# A nanobody on the DUF2794 domain-containing protein from Brevundimonas

## The covered surface

The binder covers a patch where three parts of the target meet: a loop near the start of the chain, rich in glycine, proline and aromatic residues; the helix that follows it; and a strand from further along. The patch is mostly nonpolar, with a few charged side chains at its edges. The target is the DUF2794 domain-containing protein from Brevundimonas, and the binder is a nanobody, a single antibody domain that reaches its target mainly through its CDR loops.

Target sequence: MSMNPHETGPQIGPVFFDRRELDPILKVYGRMVAQGEWRDYAMAGHKDFAEFAVFRRTGDAPAYRIEKRPALQTRQGQWAVIGEGGQVLRRGRDLPQVLRVFDARRFQVVE

Starting nanobody sequence: EVQLVESGGGLVQAGGSLRLSCVASGIGANVDAMAWYRQPPGNERDWVATIQLKSIQYADSVKGRFTVSRDNAKNTLYLQMNSLEPEDTATYYCWDIFDNIWGQGTLVTVSS

Predicted complex (target, then binder):
């Protein structure tokens, strides 16, 4: 029987964001607040996923949710951005790449 | 290195109250993202409450009876436990979510 004195067991309780994960999310959040797009956020952990929800106005439904589903990391990826209608706007294994859905590349900003 | 030390456990009668503390120490220590877990005798460790930035969550079994808070100046996390029940008997642990560090635990025994 092989017993490790240092326990590295599965996550007990809700899913959480660690520091490396939350930092890029907060950078996007800060930028979007500065641009006037987002006003508030809420975080929640659940058995199978964690979410970072962002709001255009307090009391509204979330404008977007950034989801972490660890069980999907070896498939289509644990990270997703979910739109207002519940649709998956982008999913992937690489959080920074998934967060690029918030880049303002659609505007014609050349003036 | 960050270390967590819980305190405030003890023996209390059902209906009573206790306040647990968890002090974080070491270079880079903070209490920005913390959780309370408990392990009842002979059972698995259960989640109790989380405080992560401004977001707070509680397990259903403790909502309305337990309150998590922190004092950033003292790098201290608190768990105020009111209306204690025998089922709350457990070793209580704090967990630093960002650094993935656990405390050693403090025993709470609730007698009927």

Residues are numbered sequentially along each chain, not by an antibody scheme. Every structure here is a model, and every effect on binding is a computer's estimate rather than a laboratory measurement.

In the starting design, CDR2 lies along the target's strand. Lys54 pairs with the target's Asp40, while Ser55 and Gln57 hydrogen-bond to the backbone of Met43 and Gly45. CDR3 covers the loop and the helix: Trp95 and Ile97 rest on Phe16, Phe98 touches Asp18, Arg19 and Leu22, and Asp99 forms a salt bridge with Arg19. From the framework, Tyr37 hydrogen-bonds to the backbone of Ile12, and Trp47 lies against Gly13 and Pro14.

## CDR2 along the strand

The first mutant combines two CDR2 changes, Lys54→Gly and Gln57→Glu. It underperforms the running best, here the starting design, by a wide margin in silico, and neither change is kept. Before the changes, Lys54 pairs with the target's Asp40 and lies on Tyr41, while Gln57 touches Ala44 and Gly45 and hydrogen-bonds to the backbone of Gly45. The model finds no reliable placement for the mutant, so its new contacts cannot be read. Glycine has no side chain with which to answer Asp40, which probably contributes, but the two changes cannot be separated.

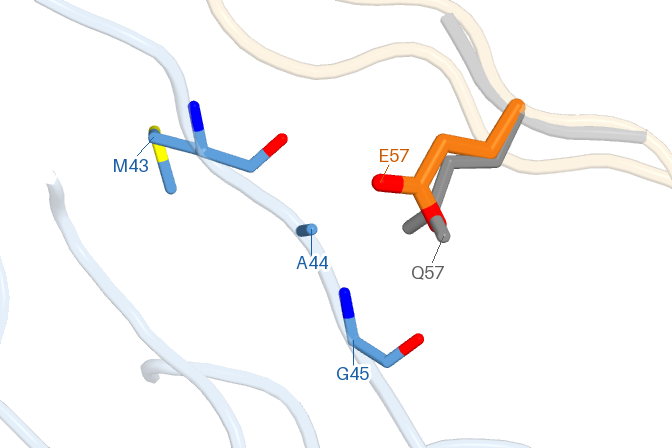
Gln57→Glu, laid onto the earlier design's pose, near the target's Met43, Ala44 and Gly45, with the old side chain in gray, the new one in orange and the target's residues in blue. Dashes in these pictures mark polar contacts in a single prediction; the discussion ignores those that don't recur across predictions.

The next mutant pairs Lys54→Leu in CDR2 with Ile97→Val in CDR3. The combination is computed to be unfavorable, and the running best stays as it is. Leu54 still lies on the target's Tyr41 but loses the salt bridge with Asp40. Val97 remains on Phe16, as Ile97 does. The likeliest reason is that an uncharged leucine leaves Asp40 without its partner, although the smaller valine may add to the loss.

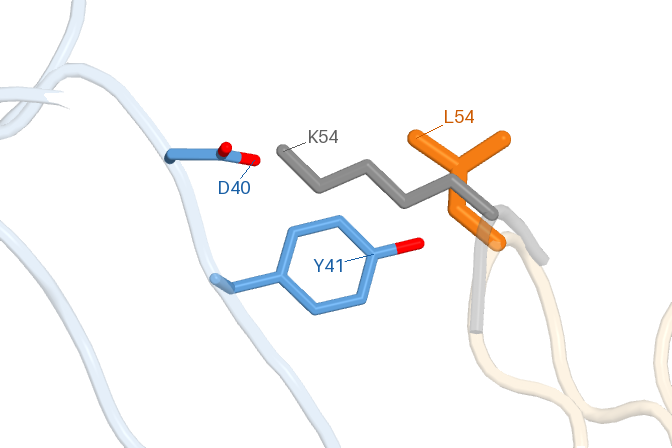
Lys54→Leu beside the target's Asp40 and Tyr41.

## Where the loop meets the helix

This mutant carries Gln52→Val in CDR2 and Phe98→Gln in CDR3. Together they are strongly disfavored by the calculation, and both are dropped. In the running best, Gln52 rests on the target's Met43, and Phe98 covers Asp18, Arg19 and Leu22. No trustworthy pose emerges for the mutant. Replacing an aromatic ring with a polar amide next to Leu22 plausibly costs nonpolar contact. The effect of Val52 is harder to explain, since a nonpolar side chain might be expected to suit Met43.

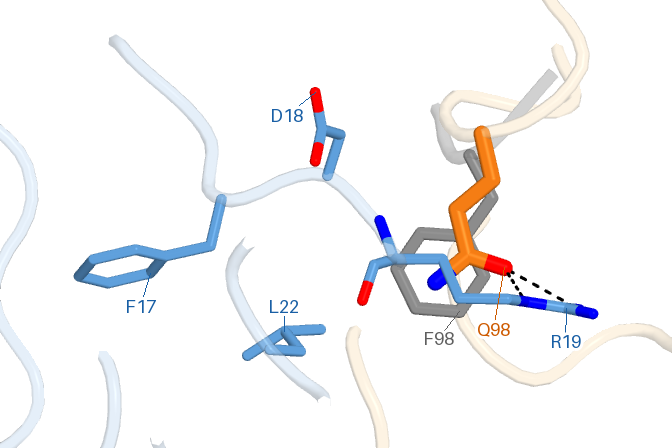
Phe98→Gln beside the target's Phe17, Asp18, Arg19 and Leu22.

Two neighbors in CDR3 change next, Ile97→Trp and Phe98→Val. The mutant is predicted to impair binding severely, so the running best is unchanged. Ile97 starts out against the target's Phe16, and Phe98 against Asp18, Arg19 and Leu22. Once again the model cannot settle the complex. Size is a reasonable suspect, because one side chain grows a great deal while its neighbor shrinks, but the result does not say which matters more.

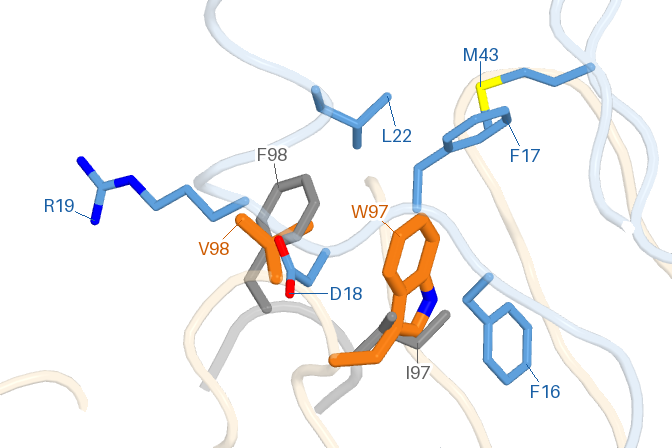
Ile97→Trp and Phe98→Val among the target's Phe16, Phe17, Asp18, Arg19, Leu22 and Met43.

## CDR2 again, from Met43 to Gly45

Ser55→Tyr and Gln57→Trp put two large aromatic side chains into CDR2. This mutant falls far short of the running best in silico, and neither change is carried forward. Ser55 and Gln57 are modest polar residues that hydrogen-bond to the backbone of the target's Met43 and Gly45, respectively. The mutant yields no pose firm enough to show what replaces those bonds. The added bulk may not fit against the strand, though the blame cannot be divided between the two positions.

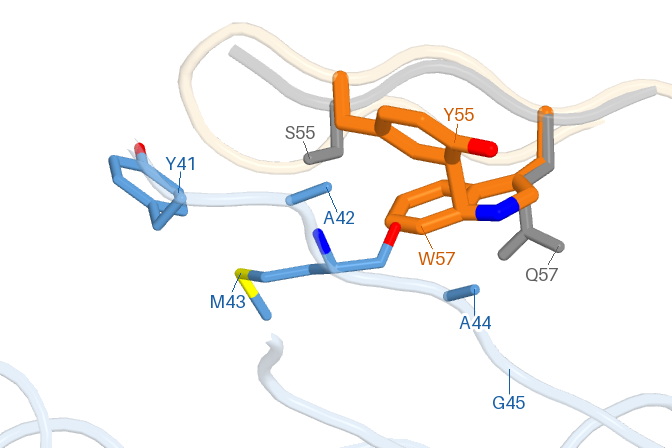
Ser55→Tyr and Gln57→Trp, laid onto the earlier design's pose, along the target's Tyr41, Ala42, Met43, Ala44 and Gly45.

Gln52→Ile is a single change in CDR2. The calculation disfavors it heavily, and Gln52 stays. The glutamine's listed contact is with the target's Met43, and the mutant's own contacts remain unresolved. Because nothing else changes, the predicted loss belongs to this substitution. Isoleucine, like valine, is nonpolar and branched close to the backbone, so this position may need the glutamine's polar, flexible side chain. The single contact with Met43 does not by itself explain so large an effect.

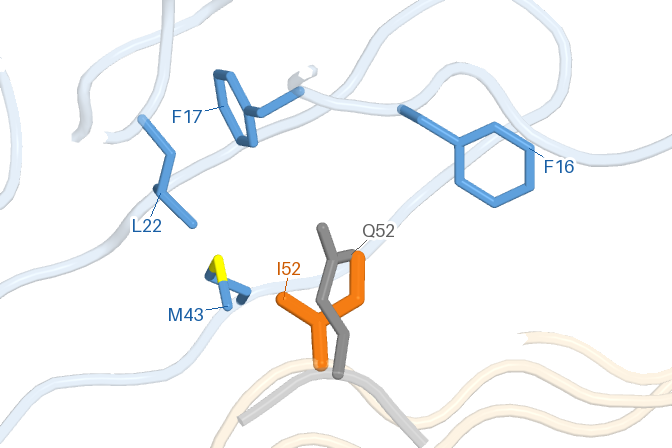
Gln52→Ile near the target's Phe16, Phe17, Leu22 and Met43.

The next mutant joins Leu53→Tyr to Ser55→His, both in CDR2. It underperforms the running best in silico and is set aside. Leu53 touches the target's Leu22 and Leu26, whereas Tyr53 keeps only Leu22. His55 reaches Tyr41, Ala42 and Met43 and hydrogen-bonds to Tyr41, but gives up the serine's bond to the backbone of Met43. Losing that bond may matter more than the wider contact, though Tyr53 could also be responsible.

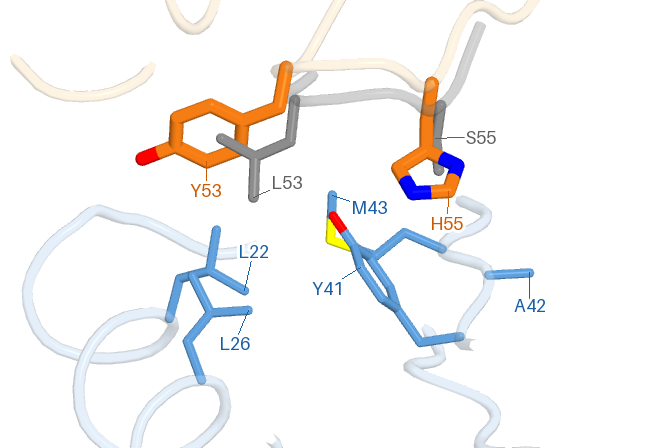
Leu53→Tyr and Ser55→His near the target's Leu22, Leu26, Tyr41, Ala42 and Met43.

## CDR3 at Arg19

Phe98→Leu is a single change in CDR3. It is predicted to improve binding, and Leu98 joins the running best. The leucine still touches the target's Asp18, Arg19 and Leu22, just as the phenylalanine does, and a hydrogen bond now links its backbone to that of Arg19. A plausible reading is that the smaller nonpolar side chain keeps the contact with Leu22 while letting the two backbones meet.

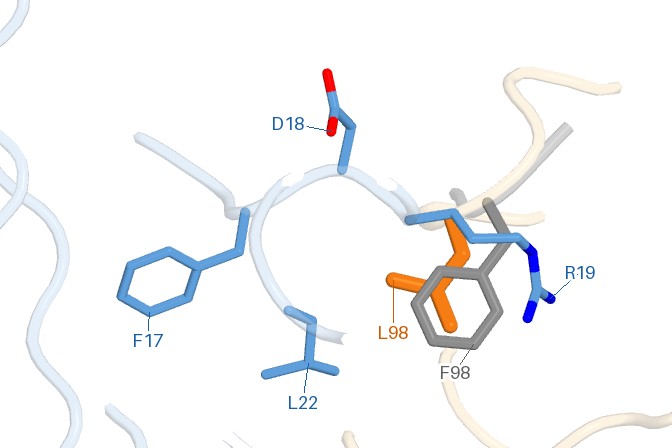
Phe98→Leu beside the target's Phe17, Asp18, Arg19 and Leu22.

Ile97→Leu and Leu98→Glu come together in the following mutant. The pair is computed to be unfavorable, and the running best keeps Ile97 and Leu98. Leu97 stays on the target's Phe16. Glu98 forms a salt bridge with Arg19 but loses Asp18, Leu22 and the backbone hydrogen bond. Elsewhere, Trp95 comes away from Phe16 while Trp47 gains it. The new salt bridge evidently does not make up for the rest, perhaps because the glutamate brings a negative charge close to the target's Asp18.

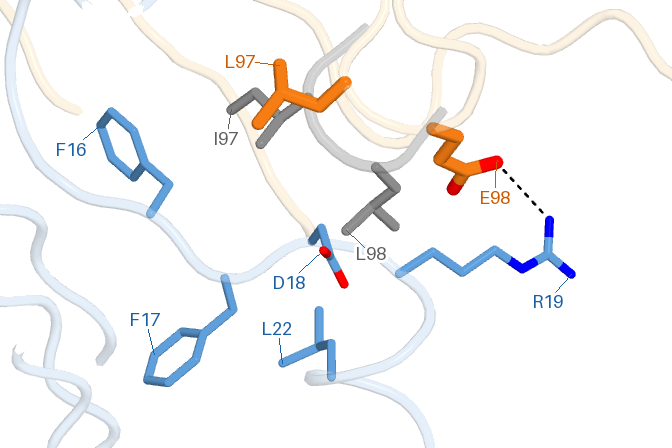
Ile97→Leu and Leu98→Glu near the target's Phe16, Phe17, Asp18, Arg19 and Leu22.

Leu98→Glu is then made alone. It is strongly disfavored by the calculation, and Leu98 remains. Here Glu98 touches only the target's Arg19, with no salt bridge, and the backbone hydrogen bond is again missing. Gln52 gains a hydrogen bond to the backbone of Phe17, which does not rescue the mutant. This isolates the glutamate as harmful in the model, and the same inference holds: an acid sits poorly near Asp18, where leucine offers a neutral, nonpolar surface.

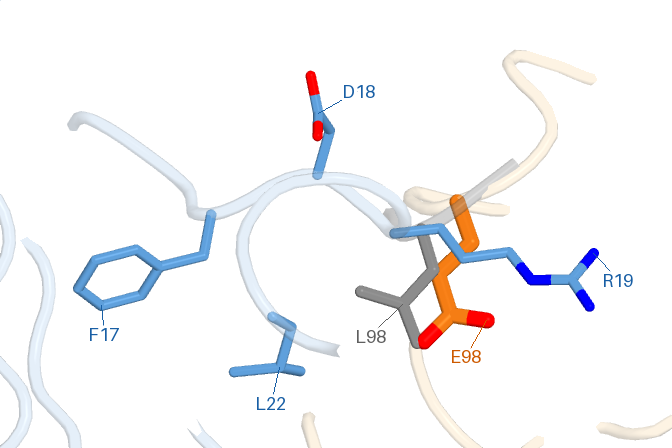
Leu98→Glu beside the target's Phe17, Asp18, Arg19 and Leu22.

## CDR2 between Phe16 and the strand

Thr50→Ala and Ser55→Asp are both in CDR2. The mutant outperforms the running best in silico, and both changes are carried forward. Ala50 stays against the target's Phe16, as Thr50 does. Asp55 keeps the hydrogen bond to the backbone of Met43 and adds contact with Ala42. Nearby, Lys54 gains a hydrogen bond to the backbone of Tyr41. Removing a polar hydroxyl beside the aromatic Phe16 may help, but the gain cannot be assigned to either change alone.

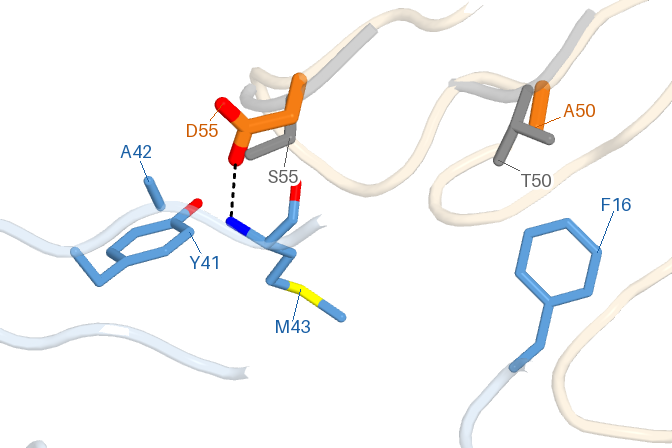
Thr50→Ala and Ser55→Asp near the target's Phe16, Tyr41, Ala42 and Met43.

The next mutant combines Leu53→Glu in CDR2 with Asp99→Ile in CDR3. It is predicted to impair binding severely, and neither change is kept. In the running best, Leu53 now lies on the target's Tyr41 and Met43, while Asp99 touches Arg19 and forms a salt bridge with it. The mutant's pose is too uncertain to interpret. Isoleucine cannot pair with Arg19, and glutamate puts a charge beside Met43, so either change could plausibly do harm.

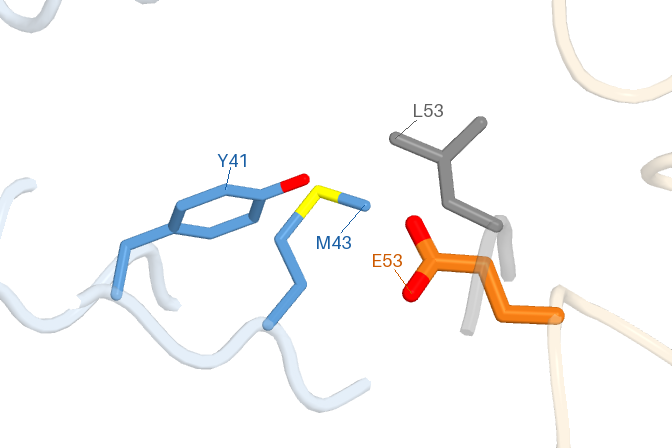
Leu53→Glu beside the target's Tyr41 and Met43.

Asn30→Gln in CDR1 and Leu53→Phe in CDR2 follow. The combination is favored by the calculation, and both changes enter the running best. Residue 30 only grazes the target's Arg19, whether it is asparagine or glutamine. Phe53 touches Leu22 and Met43, where Leu53 touches Tyr41 and Met43. Leu98 meanwhile loses its contacts with Asp18 and Leu22 but holds on to Arg19. The broad nonpolar ring against Leu22 and Met43 offers a likely reason, although a contribution from Gln30 is not excluded.

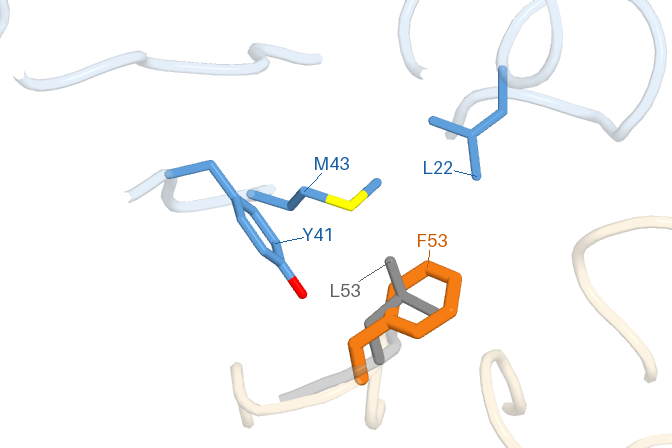
Leu53→Phe near the target's Leu22, Tyr41 and Met43.

## Position 55 over Met43

Asp55→Leu is a single change in CDR2. It is computed to be unfavorable, and Asp55 stays. The leucine still touches the target's Met43 and trades Ala42 for Ala44, but the hydrogen bond to the backbone of Met43 disappears. Leucine's side chain cannot form such a bond, which probably accounts for the loss.

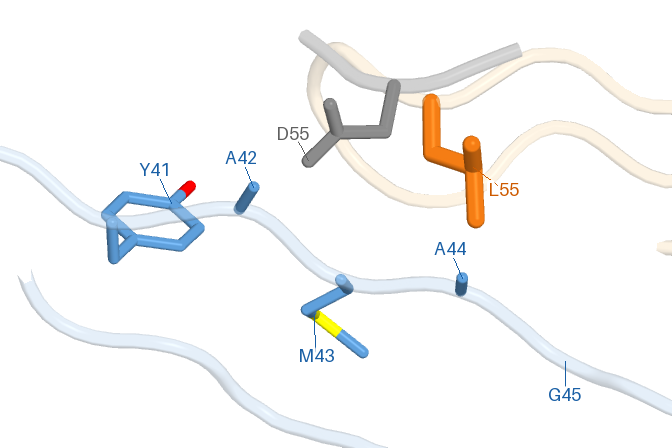
Asp55→Leu along the target's Tyr41, Ala42, Met43, Ala44 and Gly45.

Asp55→Ser restores the residue found here in the starting design. In silico it is about level with the running best, which keeps Asp55. Serine retains the hydrogen bond to the backbone of the target's Met43 but gives up Ala42. The pose also shifts: Phe53 gains Tyr41, while Tyr37 and Trp95 lose Pro10. The shared hydrogen bond may explain why the two residues come out so alike, and it suggests that aspartate's charge is not essential.

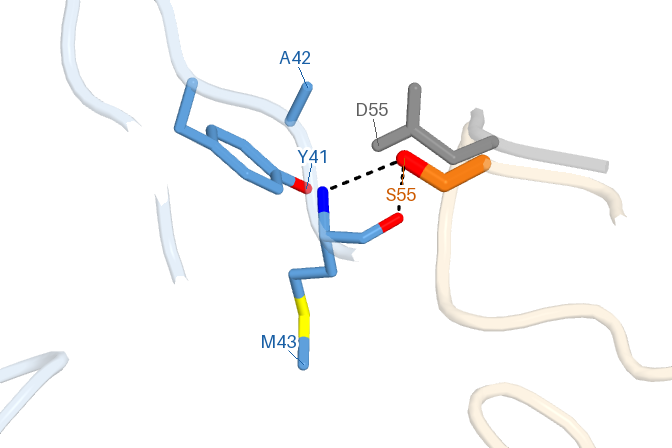
Asp55→Ser beside the target's Tyr41, Ala42 and Met43.

## The Arg19 corner and its surroundings

Gln30→Trp in CDR1 is paired with Leu98→Asp in CDR3. The mutant trails the running best by a wide margin in silico, and both changes are rejected. Trp30 finds no lasting contact with the target. Asp98 forms a salt bridge with Arg19 and hydrogen-bonds to its backbone through the side chain, yet the bond between the two backbones is lost and the pose shifts. Asp99, already paired with Arg19, loses some contact there. A second acid beside it may add repulsion without enough in return, though Trp30 may also contribute.

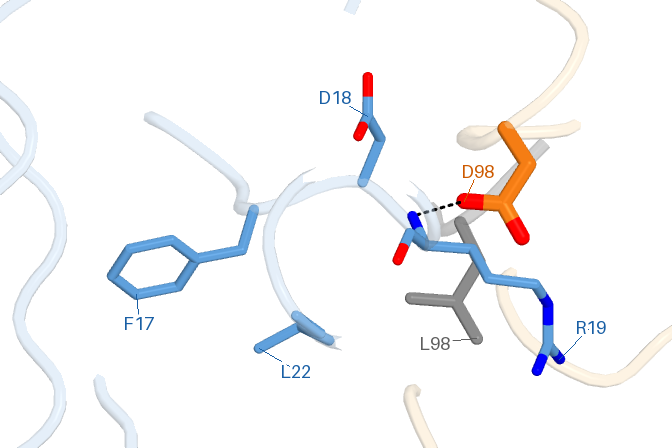
Leu98→Asp beside the target's Phe17, Asp18, Arg19 and Leu22.

Ala50→Met in CDR2 is likewise combined with Leu98→Asp. This pair, too, is heavily disfavored by the calculation, and the running best keeps Ala50 and Leu98. Ala50 sits against the target's Phe16, and Leu98 against Arg19 with its backbone hydrogen bond. The model offers no dependable pose to show what becomes of either. Methionine is much larger than alanine and may crowd Phe16, while the acid at position 98 remains an equally reasonable suspect.

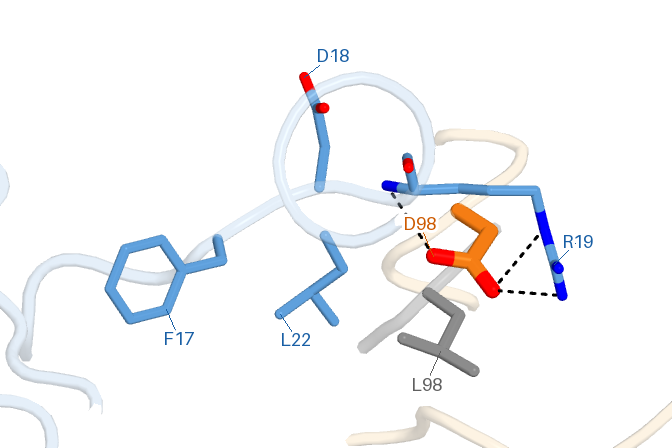
Leu98→Asp near the target's Phe17, Asp18, Arg19 and Leu22.

## The finished interface

The overall best is the mutant that introduces Gln30 and Phe53. It also carries Ala50, Asp55 and Leu98, and it is predicted to bind far better than the starting design.

Final nanobody sequence: EVQLVESGGGLVQAGGSLRLSCVASGIGAQVDAMAWYRQPPGNERDWVAAIQFKDIQYADSVKGRFTVSRDNAKNTLYLQMNSLEPEDTATYYCWDILDNIWGQGTLVTVSS

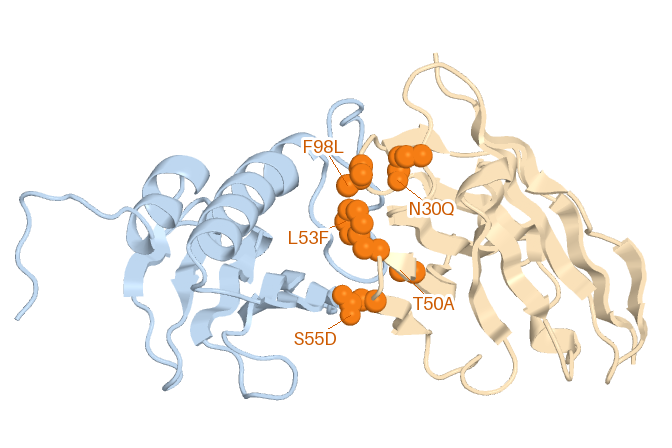
The whole final complex, with the target in pale blue, the binder in pale orange and the side chains that differ from the start as orange spheres.

## What this target wants from a binder

Along the strand, the predictions favor a polar CDR2 with one nonpolar anchor. Position 55 wants a small side chain that hydrogen-bonds to the backbone of Met43: serine and aspartate do about equally well, and leucine does worse. Phenylalanine at 53 suits Leu22 and Met43, though it arrives together with Gln30. Lysine at 54 answers Asp40, and glutamine at 57 reaches the backbone of Gly45; their replacements all fail, but only in combinations. Glutamine at 52 is worth keeping, since isoleucine alone is costly, even if the contacts do not fully show why.

Around the loop and helix, position 98 favors leucine. Glutamate there is harmful on its own, and aspartate fails in both pairings, so a salt bridge with Arg19 is not enough to justify an acid. That role appears to belong to Asp99, whose only replacement is tested alongside another change. Near Phe16, a small residue at 50 and isoleucine at 97 are the safer choices, again with evidence only from combinations. Tyr37, Trp47 and Trp95 also touch the loop but are never varied, so their importance is inferred from contact alone.

The broader caution is to avoid acids against the nonpolar patch, bulky side chains where small ones sit close to the target, and any swap that gives up a hydrogen bond to the strand's backbone merely to gain surface contact.